User: A tryptophan juts from a helix at this site on the target, a nucleotidyltransferase domain-containing protein from Mesorhizobium.

The target sequence is: MFPPMHVPPAMRLRVPAEIKPLIDEIRVRLNPDSIWLFGSRARGDHRPDSDWDILVALPDDSEADLLDPLIGWSIQHDVGIPATILSTTSSALAASWDSRNTIAYDIARNGRRLDV

The starting minibinder is: NEDEREKKKKEIQQAYLKVFRRMGNKPDPKQIEELRKALKEADDSELRTLYRKLIYMMDLYPR

A model of the two together, with the target as the first chain:
């Protein structure tokens, strides 16, 4: 299992054009360490109307209020691209990387790190 | 159904507080007011999406 910040090129993905405005706004508002696509769109088993599932790993020294889940909701609402945007810290992501039945475990196996 | 909608809003408020508890924090009054405003303005689809996000967020901080 590769550590979350050092994934092989096969796990990396260019930002899909469809969601570039969303990713740009995430970068501006959250200043992330990494951005991950997960869920059905990362697995390739999505339907055309499936939401975008995005996890944002913030620097560990980020202000705690940046972890407020309403920020990700506000970003998708303001941009107008339906998405589930979750925030955690890089340390919390790494700590859950091997824990079964977590989103981090799914990301470690099926996720794609977006090249931004 | 307005009663079902109000029940969902209460579930979202409780889940929101749980997310903060799992992070070892509590939302301040301004964060609570922003949640109230978002719930007032959200349609049913947006309420479902917000609830699902909160459930996913809790999975990042298991206890």
């Amino acid at each position: 299992m590769f550590p979350p910040m050092h994934v092989p090129p096969a796990m990396r993905l260019r930002v899909p054009a469809e969601i570039k405005p969303l990713i740009d706004e995430i970068r501006v508002r959250l200043n992330p360490d990494s951005i991950w696509l997960f869920g059905s769109r990362a697995r390739g088993d999505h339907r055309p109307d499936s939401d975008w599932d995005i996890l944002v790993a913030l620097p560990d020294d980020s202000e705690a209020d940046l972890l407020d889940p309403l920020i990700g909701w506000s970003i998708q609402h303001d941009v107008g691209i339906p998405a589930t945007i979750l925030s955690t810290t890089s340390s919390a992501l790494a700590a859950s990387w091997d824990s079964r039945n977590t989103i981090a475990y799914d990301i470690a196996r099926n996720g794609r790190r977006l090249d931004v | 159904n307005e009663d079902e909608r109000e029940k969902k809003k209460k579930e979202i408020q409780q889940a929101y507080l749980k997310v903060f508890r799992r992070m070892g924090n509590k939302p301040d009054p301004k964060q609570i007011e922003e949640l109230r405003k978002a719930l007032k303005e959200a349609d049913d689809s947006e309420l479902r999406t917000l609830y699902r996000k909160l459930i996913y967020m809790m999975d990042l901080y298991p206890r």

How do changes to the binder fare?

Expert: All structures and binding effects here are computed, and none is measured. Each mutant is built on the best design so far, called the reference, and compared with it. Changed residues always belong to the binder, and the residues they contact belong to the target.

User: Take Phe20 to Asn, Arg52 to Lys and Leu60 to Lys.

Expert: Phe20, in helix 1, rests on Asp68 and Pro69. In helix 3, Arg52 forms salt bridges with Asp51 and Asp53 and hydrogen-bonds to Thr84, while Leu60 meets Leu55, Leu86 and Thr88. Predicted affinity is lower, with no reliable binding pose. Polar replacements may suit the nonpolar contacts poorly, but the effects cannot be separated.

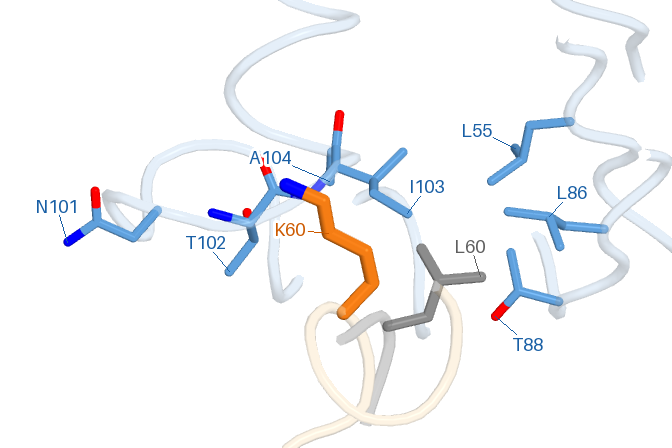
Leu60 to Lys, overlaid on the earlier pose near Leu55, Leu86 and Thr88, with the old side chain gray, the new orange and target residues blue. Throughout, dashed lines are the polar contacts of just the one model drawn; the discussion ignores those that don't recur across predictions.

User: What about Asp59 to Glu?

Expert: Asp59, in helix 3, leans on Ile103. Predicted affinity is about the same, so the reference stays. Glutamate keeps the charge and only grazes Ile103.

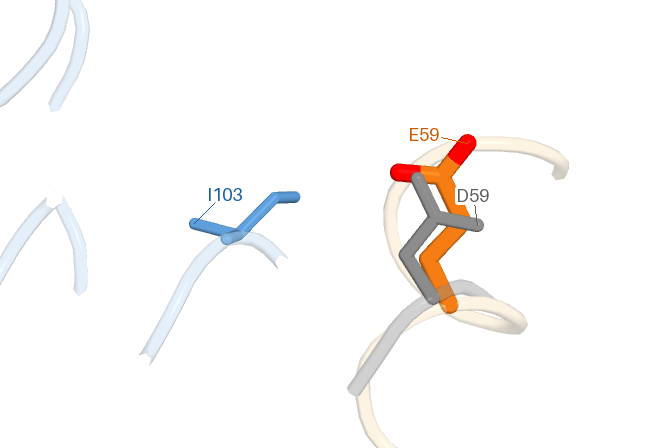
Asp59 to Glu beside the target's Ile103.

User: And Tyr16 to Phe with Thr49 to Ser?

Expert: Tyr16, in helix 1, hydrogen-bonds to Asp68 and lies against it, Pro69 and Leu70. Thr49, in helix 3, has no steady contact. This mutant has much lower predicted affinity and an uncertain pose. Losing the hydroxyl that bonds to Asp68 is a plausible cause, though Ser49 could contribute.

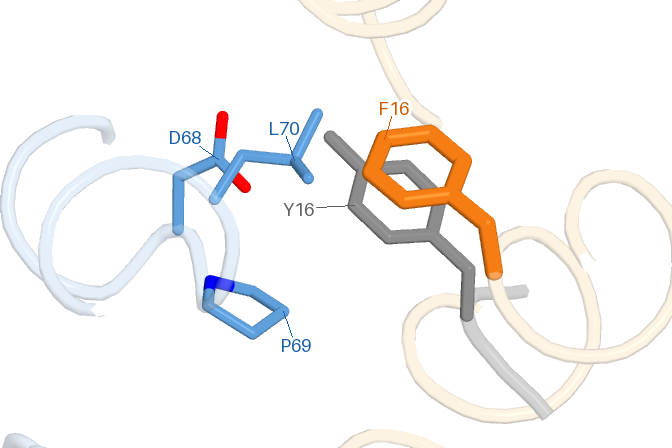
Tyr16 to Phe with the target's Asp68, Pro69 and Leu70.

User: How about Met23 to Ala, Ala42 to Asn and Tyr61 to Phe?

Expert: Met23, in helix 1, touches Leu67. Of the loop residues, Ala42 has no steady partner and Tyr61 hydrogen-bonds to Thr88. Predicted affinity falls, and no dependable pose emerges. The shorter side chain at 23 or the missing hydroxyl at 61 might explain it.

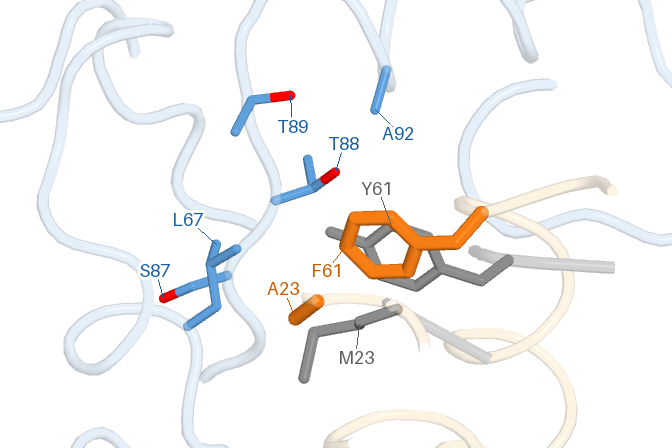
Tyr61 to Phe and Met23 to Ala near the target's Thr88 and Leu67.

User: Suppose we change Tyr16 to Arg, Gln31 to Arg and Pro62 to Val?

Expert: Tyr16 and helix 2's Gln31 both hydrogen-bond to Asp68, while Pro62, in the tail, brushes Ser96. Predicted affinity is far lower, and the placement is unreliable. Arginine can pair with aspartate, but charge apparently cannot replace the original fit here.

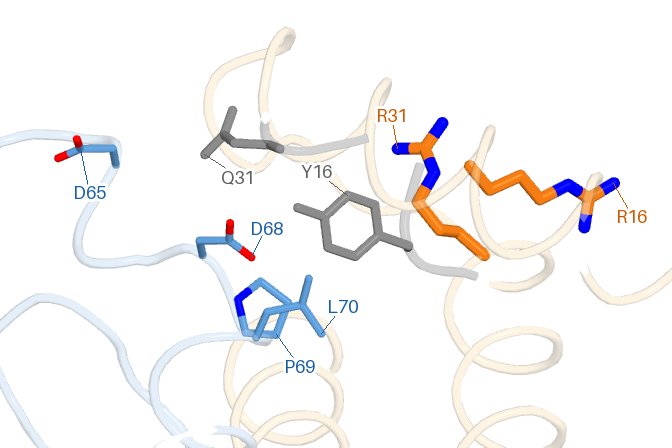
Tyr16 to Arg and Gln31 to Arg, overlaid on the earlier pose near Asp65, Asp68 and Pro69.

User: What of Tyr16 to Trp, Ala42 to Asp and Pro62 to Leu?

Expert: Tyr16 covers Asp68 through Leu70, while the other two contribute little contact. Predicted affinity drops sharply, again without a trustworthy pose. These failures at 16 suggest that tyrosine's ring and hydroxyl work together, although each includes other changes.

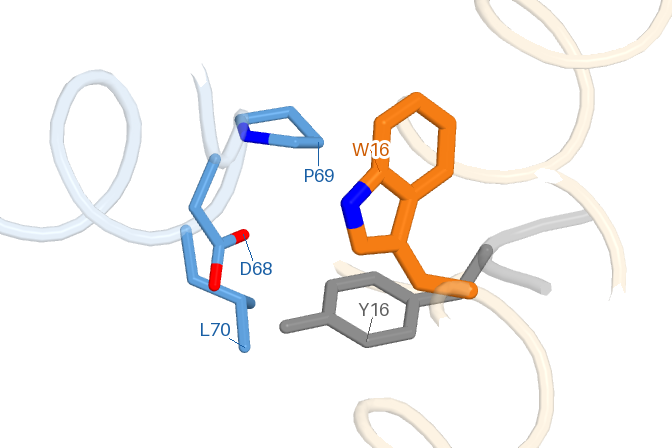
Tyr16 to Trp against the target's Asp68, Pro69 and Leu70.

User: And Thr49 to Gln?

Expert: Thr49 has no lasting hold on the target. Predicted affinity is higher, and this mutant becomes the reference. Gln49 reaches Trp73, the site's tryptophan, so its extra length probably helps. The gain comes despite Leu50 leaving Leu70 and Tyr61 losing its bond to Thr88.

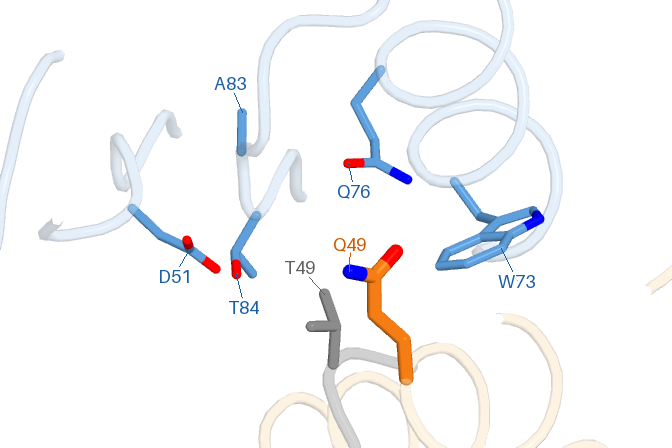
Thr49 to Gln near the target's Trp73, Gln76 and Ala83.

User: What does Leu50 to Tyr do?

Expert: Leu50, in helix 3, sits against Trp73. The change gives much lower predicted affinity and leaves the pose unresolved. A bulky ring with a polar tip may fit poorly in these surroundings.

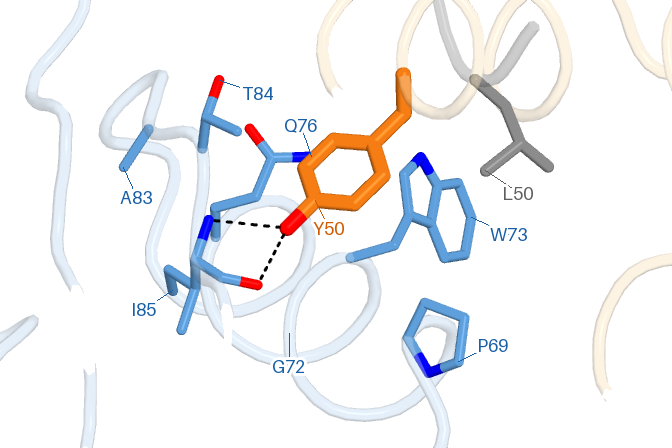
Leu50 to Tyr near the target's Pro69, Trp73 and Ile85.

User: How about Glu46 to Ser with Met58 to Ile?

Expert: Both are in helix 3. Glu46 lies against Trp73 and His77 and hydrogen-bonds to the histidine, while Met58 has no steady contact. Predicted affinity is much higher, making this the reference. Ser46 keeps the His77 bond, Gln49 gains one to Trp73, and the binder's Lys53 now rests on Ala83. Serine may leave more room around Trp73, but Ile58, though still without a partner, could act through the fold.

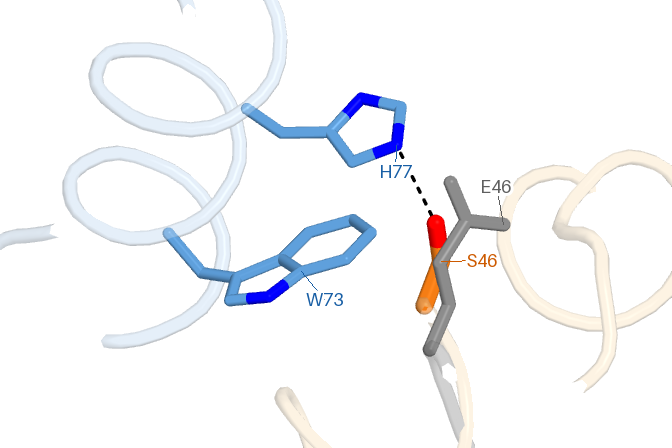
Glu46 to Ser beside the target's Trp73 and His77.

User: Consider Leu50 to Tyr, Tyr56 to His and Leu60 to Ile.

Expert: In this reference, Leu50 touches Trp73, Tyr56 hydrogen-bonds to Asp53 and meets Thr84, and Leu60 contacts Phe38 and Ile103. Predicted affinity is far lower. The pose shifts, and Tyr50 bonds to the backbone of Trp73 and Ile85, but His56 and Ile60 have no steady contacts. Leu35 loses Leu70, and the Ser46 and Gln49 bonds disappear. Tyr50's gains seem not to offset these losses.

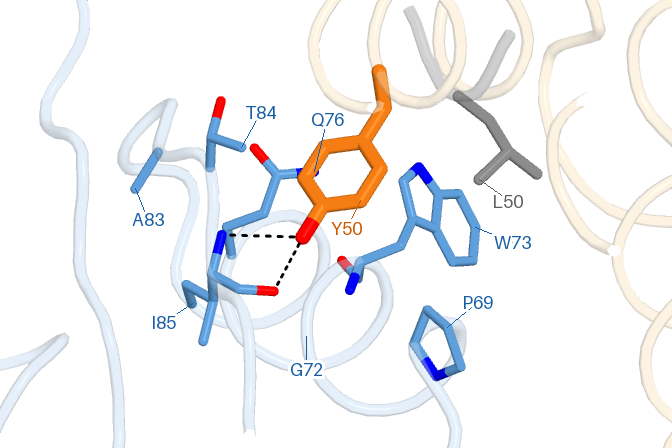
Leu50 to Tyr among the target's Trp73, Gln76, Thr84 and Ile85.

User: And Leu50 to Met?

Expert: Leucine's partner here is Trp73. Predicted affinity falls steeply. Met50 still touches Trp73 and Arg52 gains a salt bridge to Asp51, but the binder's Lys53 loses its hold on Ala83 and Thr84. Side-chain shape at 50 may affect how its neighbors settle, though the contacts hardly explain so large a drop.

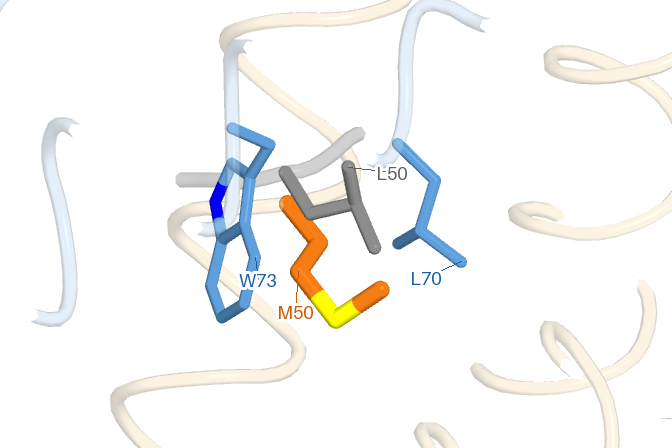
Leu50 to Met beside the target's Leu70 and Trp73.

User: What about Tyr56 to Leu, Tyr61 to Asn and Pro62 to Ala?

Expert: Tyr56 engages Asp53 and Thr84, Tyr61 now lies on Ile103, and Pro62 on Asn101. The combination lowers predicted affinity. Leu56 finds Leu86 and Ile103, and Arg52 picks up Asp53 and Thr84. However, Asn61 only skims Thr88, Ala62 loses contact, and Ser46 and the binder's Lys53 lose polar links. Those losses may outweigh the gains.

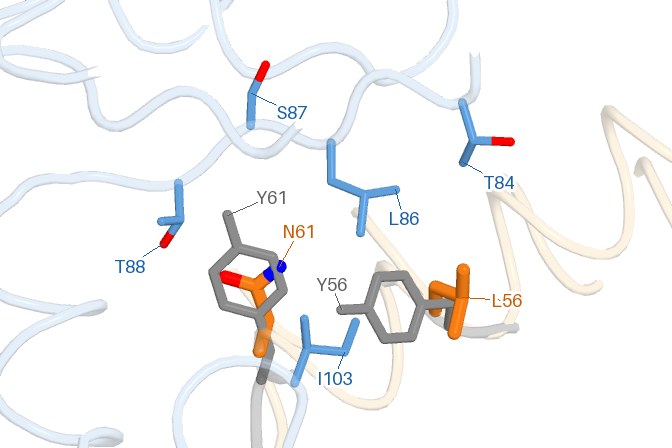
Tyr56 to Leu and Tyr61 to Asn near Leu86, Thr88 and Ile103, with the old binder overlaid on the new pose.

User: And Ala38 to Ser?

Expert: The binder's Ala38, in helix 2, touches Leu70. Predicted affinity is essentially unchanged, and the reference stands. Serine keeps that contact, probably because it is similarly small.

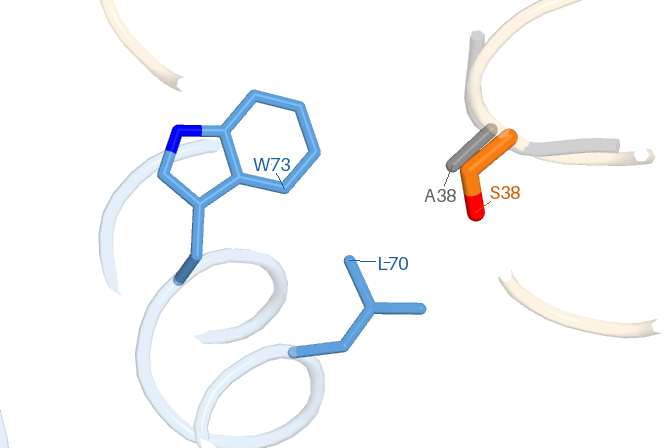
Ala38 to Ser near the target's Leu70 and Trp73.

User: Take Ser46 to Glu with Lys53 to Arg.

Expert: Ser46 bonds to His77. Lys53, in helix 3, forms a salt bridge with Asp51, touches Gln76, and hydrogen-bonds to Thr84 and the Ala83 backbone. Predicted affinity is much lower. Arg53 spreads over Trp73 and Thr84 through Leu86, bonding to backbone but lacking the salt bridge. Glu46 rests on Trp73 without the His77 bond, and Gln49 loses its Trp73 bond. Either longer side chain might crowd the tryptophan.

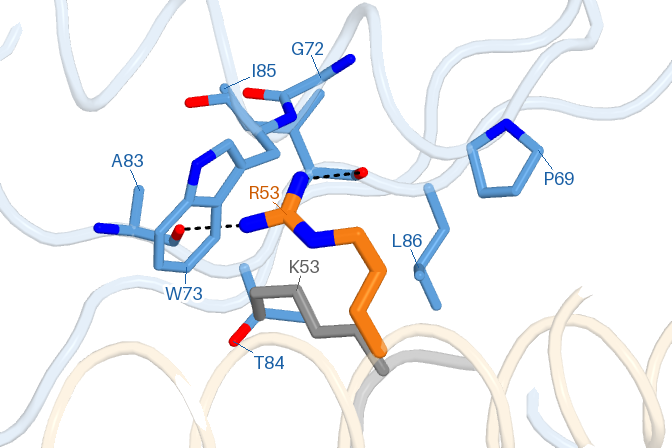
Lys53 to Arg near Trp73, Ala83 and Ile85, with the old binder overlaid on the new pose.

User: How about Phe20 to Trp, Met23 to Leu and Gln31 to Trp?

Expert: Phe20 covers Asp68 and Pro69, Met23 grazes Leu67, and Gln31 touches Asp65 and bonds to Asp68. Predicted affinity is lower. Trp20 adds Leu67, Leu23 brushes Leu67 and Ser87, and Trp31 lies on Ala64 and Asp65 without the Asp68 bond. Added bulk may not compensate for that missing bond.

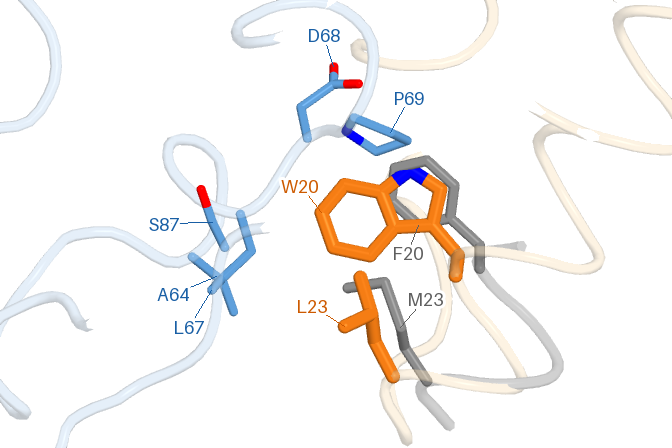
Phe20 to Trp and Met23 to Leu near the target's Leu67, Asp68 and Pro69.

User: And Leu50 to Phe, Lys53 to Ala and Tyr56 to Leu?

Expert: Leu50 touches Trp73, Lys53 links to Asp51, Ala83 and Thr84, and Tyr56 bonds to Asp53. Predicted affinity rises, so this becomes the reference. In a shifted pose, Phe50 spans Pro69, Leu70 and Trp73, Ala53 lightly touches Thr84 through Leu86, and Leu56 meets Phe38 and Leu86. The binder's Ala38, Leu39 and Ala42 close around Trp73, while Ser46's bond to His77 and Gln49's to Trp73 go. Trimming 53 may make room for a ring at 50, but no change is isolated.

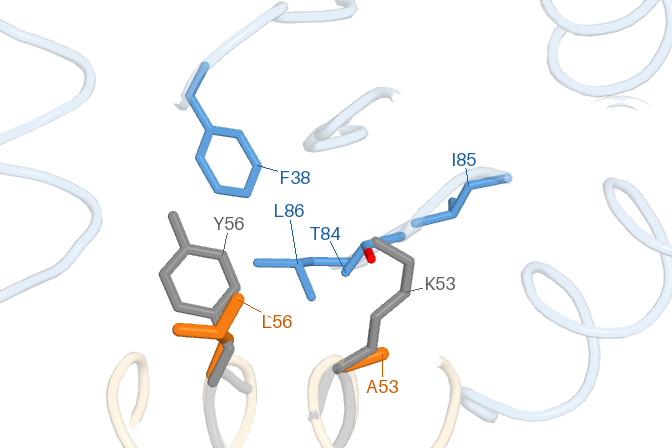
Lys53 to Ala and Tyr56 to Leu near Phe38 and Leu86, with the old binder overlaid on the new pose.

User: Which design comes out best, and what does this target want?

Expert: That last mutant is best, with a confidently modelled interface and much higher predicted affinity than the start. It carries Glu46 to Ser, Thr49 to Gln, Leu50 to Phe, Lys53 to Ala, Tyr56 to Leu and Met58 to Ile.

Its sequence is: NEDEREKKKKEIQQAYLKVFRRMGNKPDPKQIEELRKALKEADDSSLRQFYRALILMIDLYPR

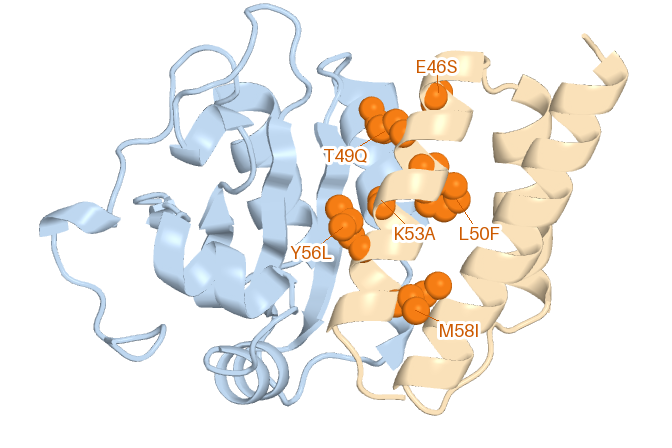
The final complex, with the target pale blue, the binder pale orange and changed side chains as orange spheres.

The predictions favor surrounding the target's Trp73 with nonpolar side chains at binder positions 38, 39, 42 and 50. Beside them, a small Ser46 now bonds to Trp73 and a longer Gln49 reaches Gln76. The target's Asp68 suits hydrogen bonds from Tyr16 and Gln31, with Phe20 covering Pro69. Across the target's strands, the modelled interface uses hydrophobic Leu56, Met57 and Leu60, Arg52 paired with Asp53, and Tyr61 bonded to Thr88.

The predictions argue against replacing Tyr16, putting lysine at 60 or lengthening 46 and 53 together, though all that evidence comes from combined changes. Tyrosine and methionine at 50 each fare badly alone, and phenylalanine there is supported only alongside Ala53 and Leu56.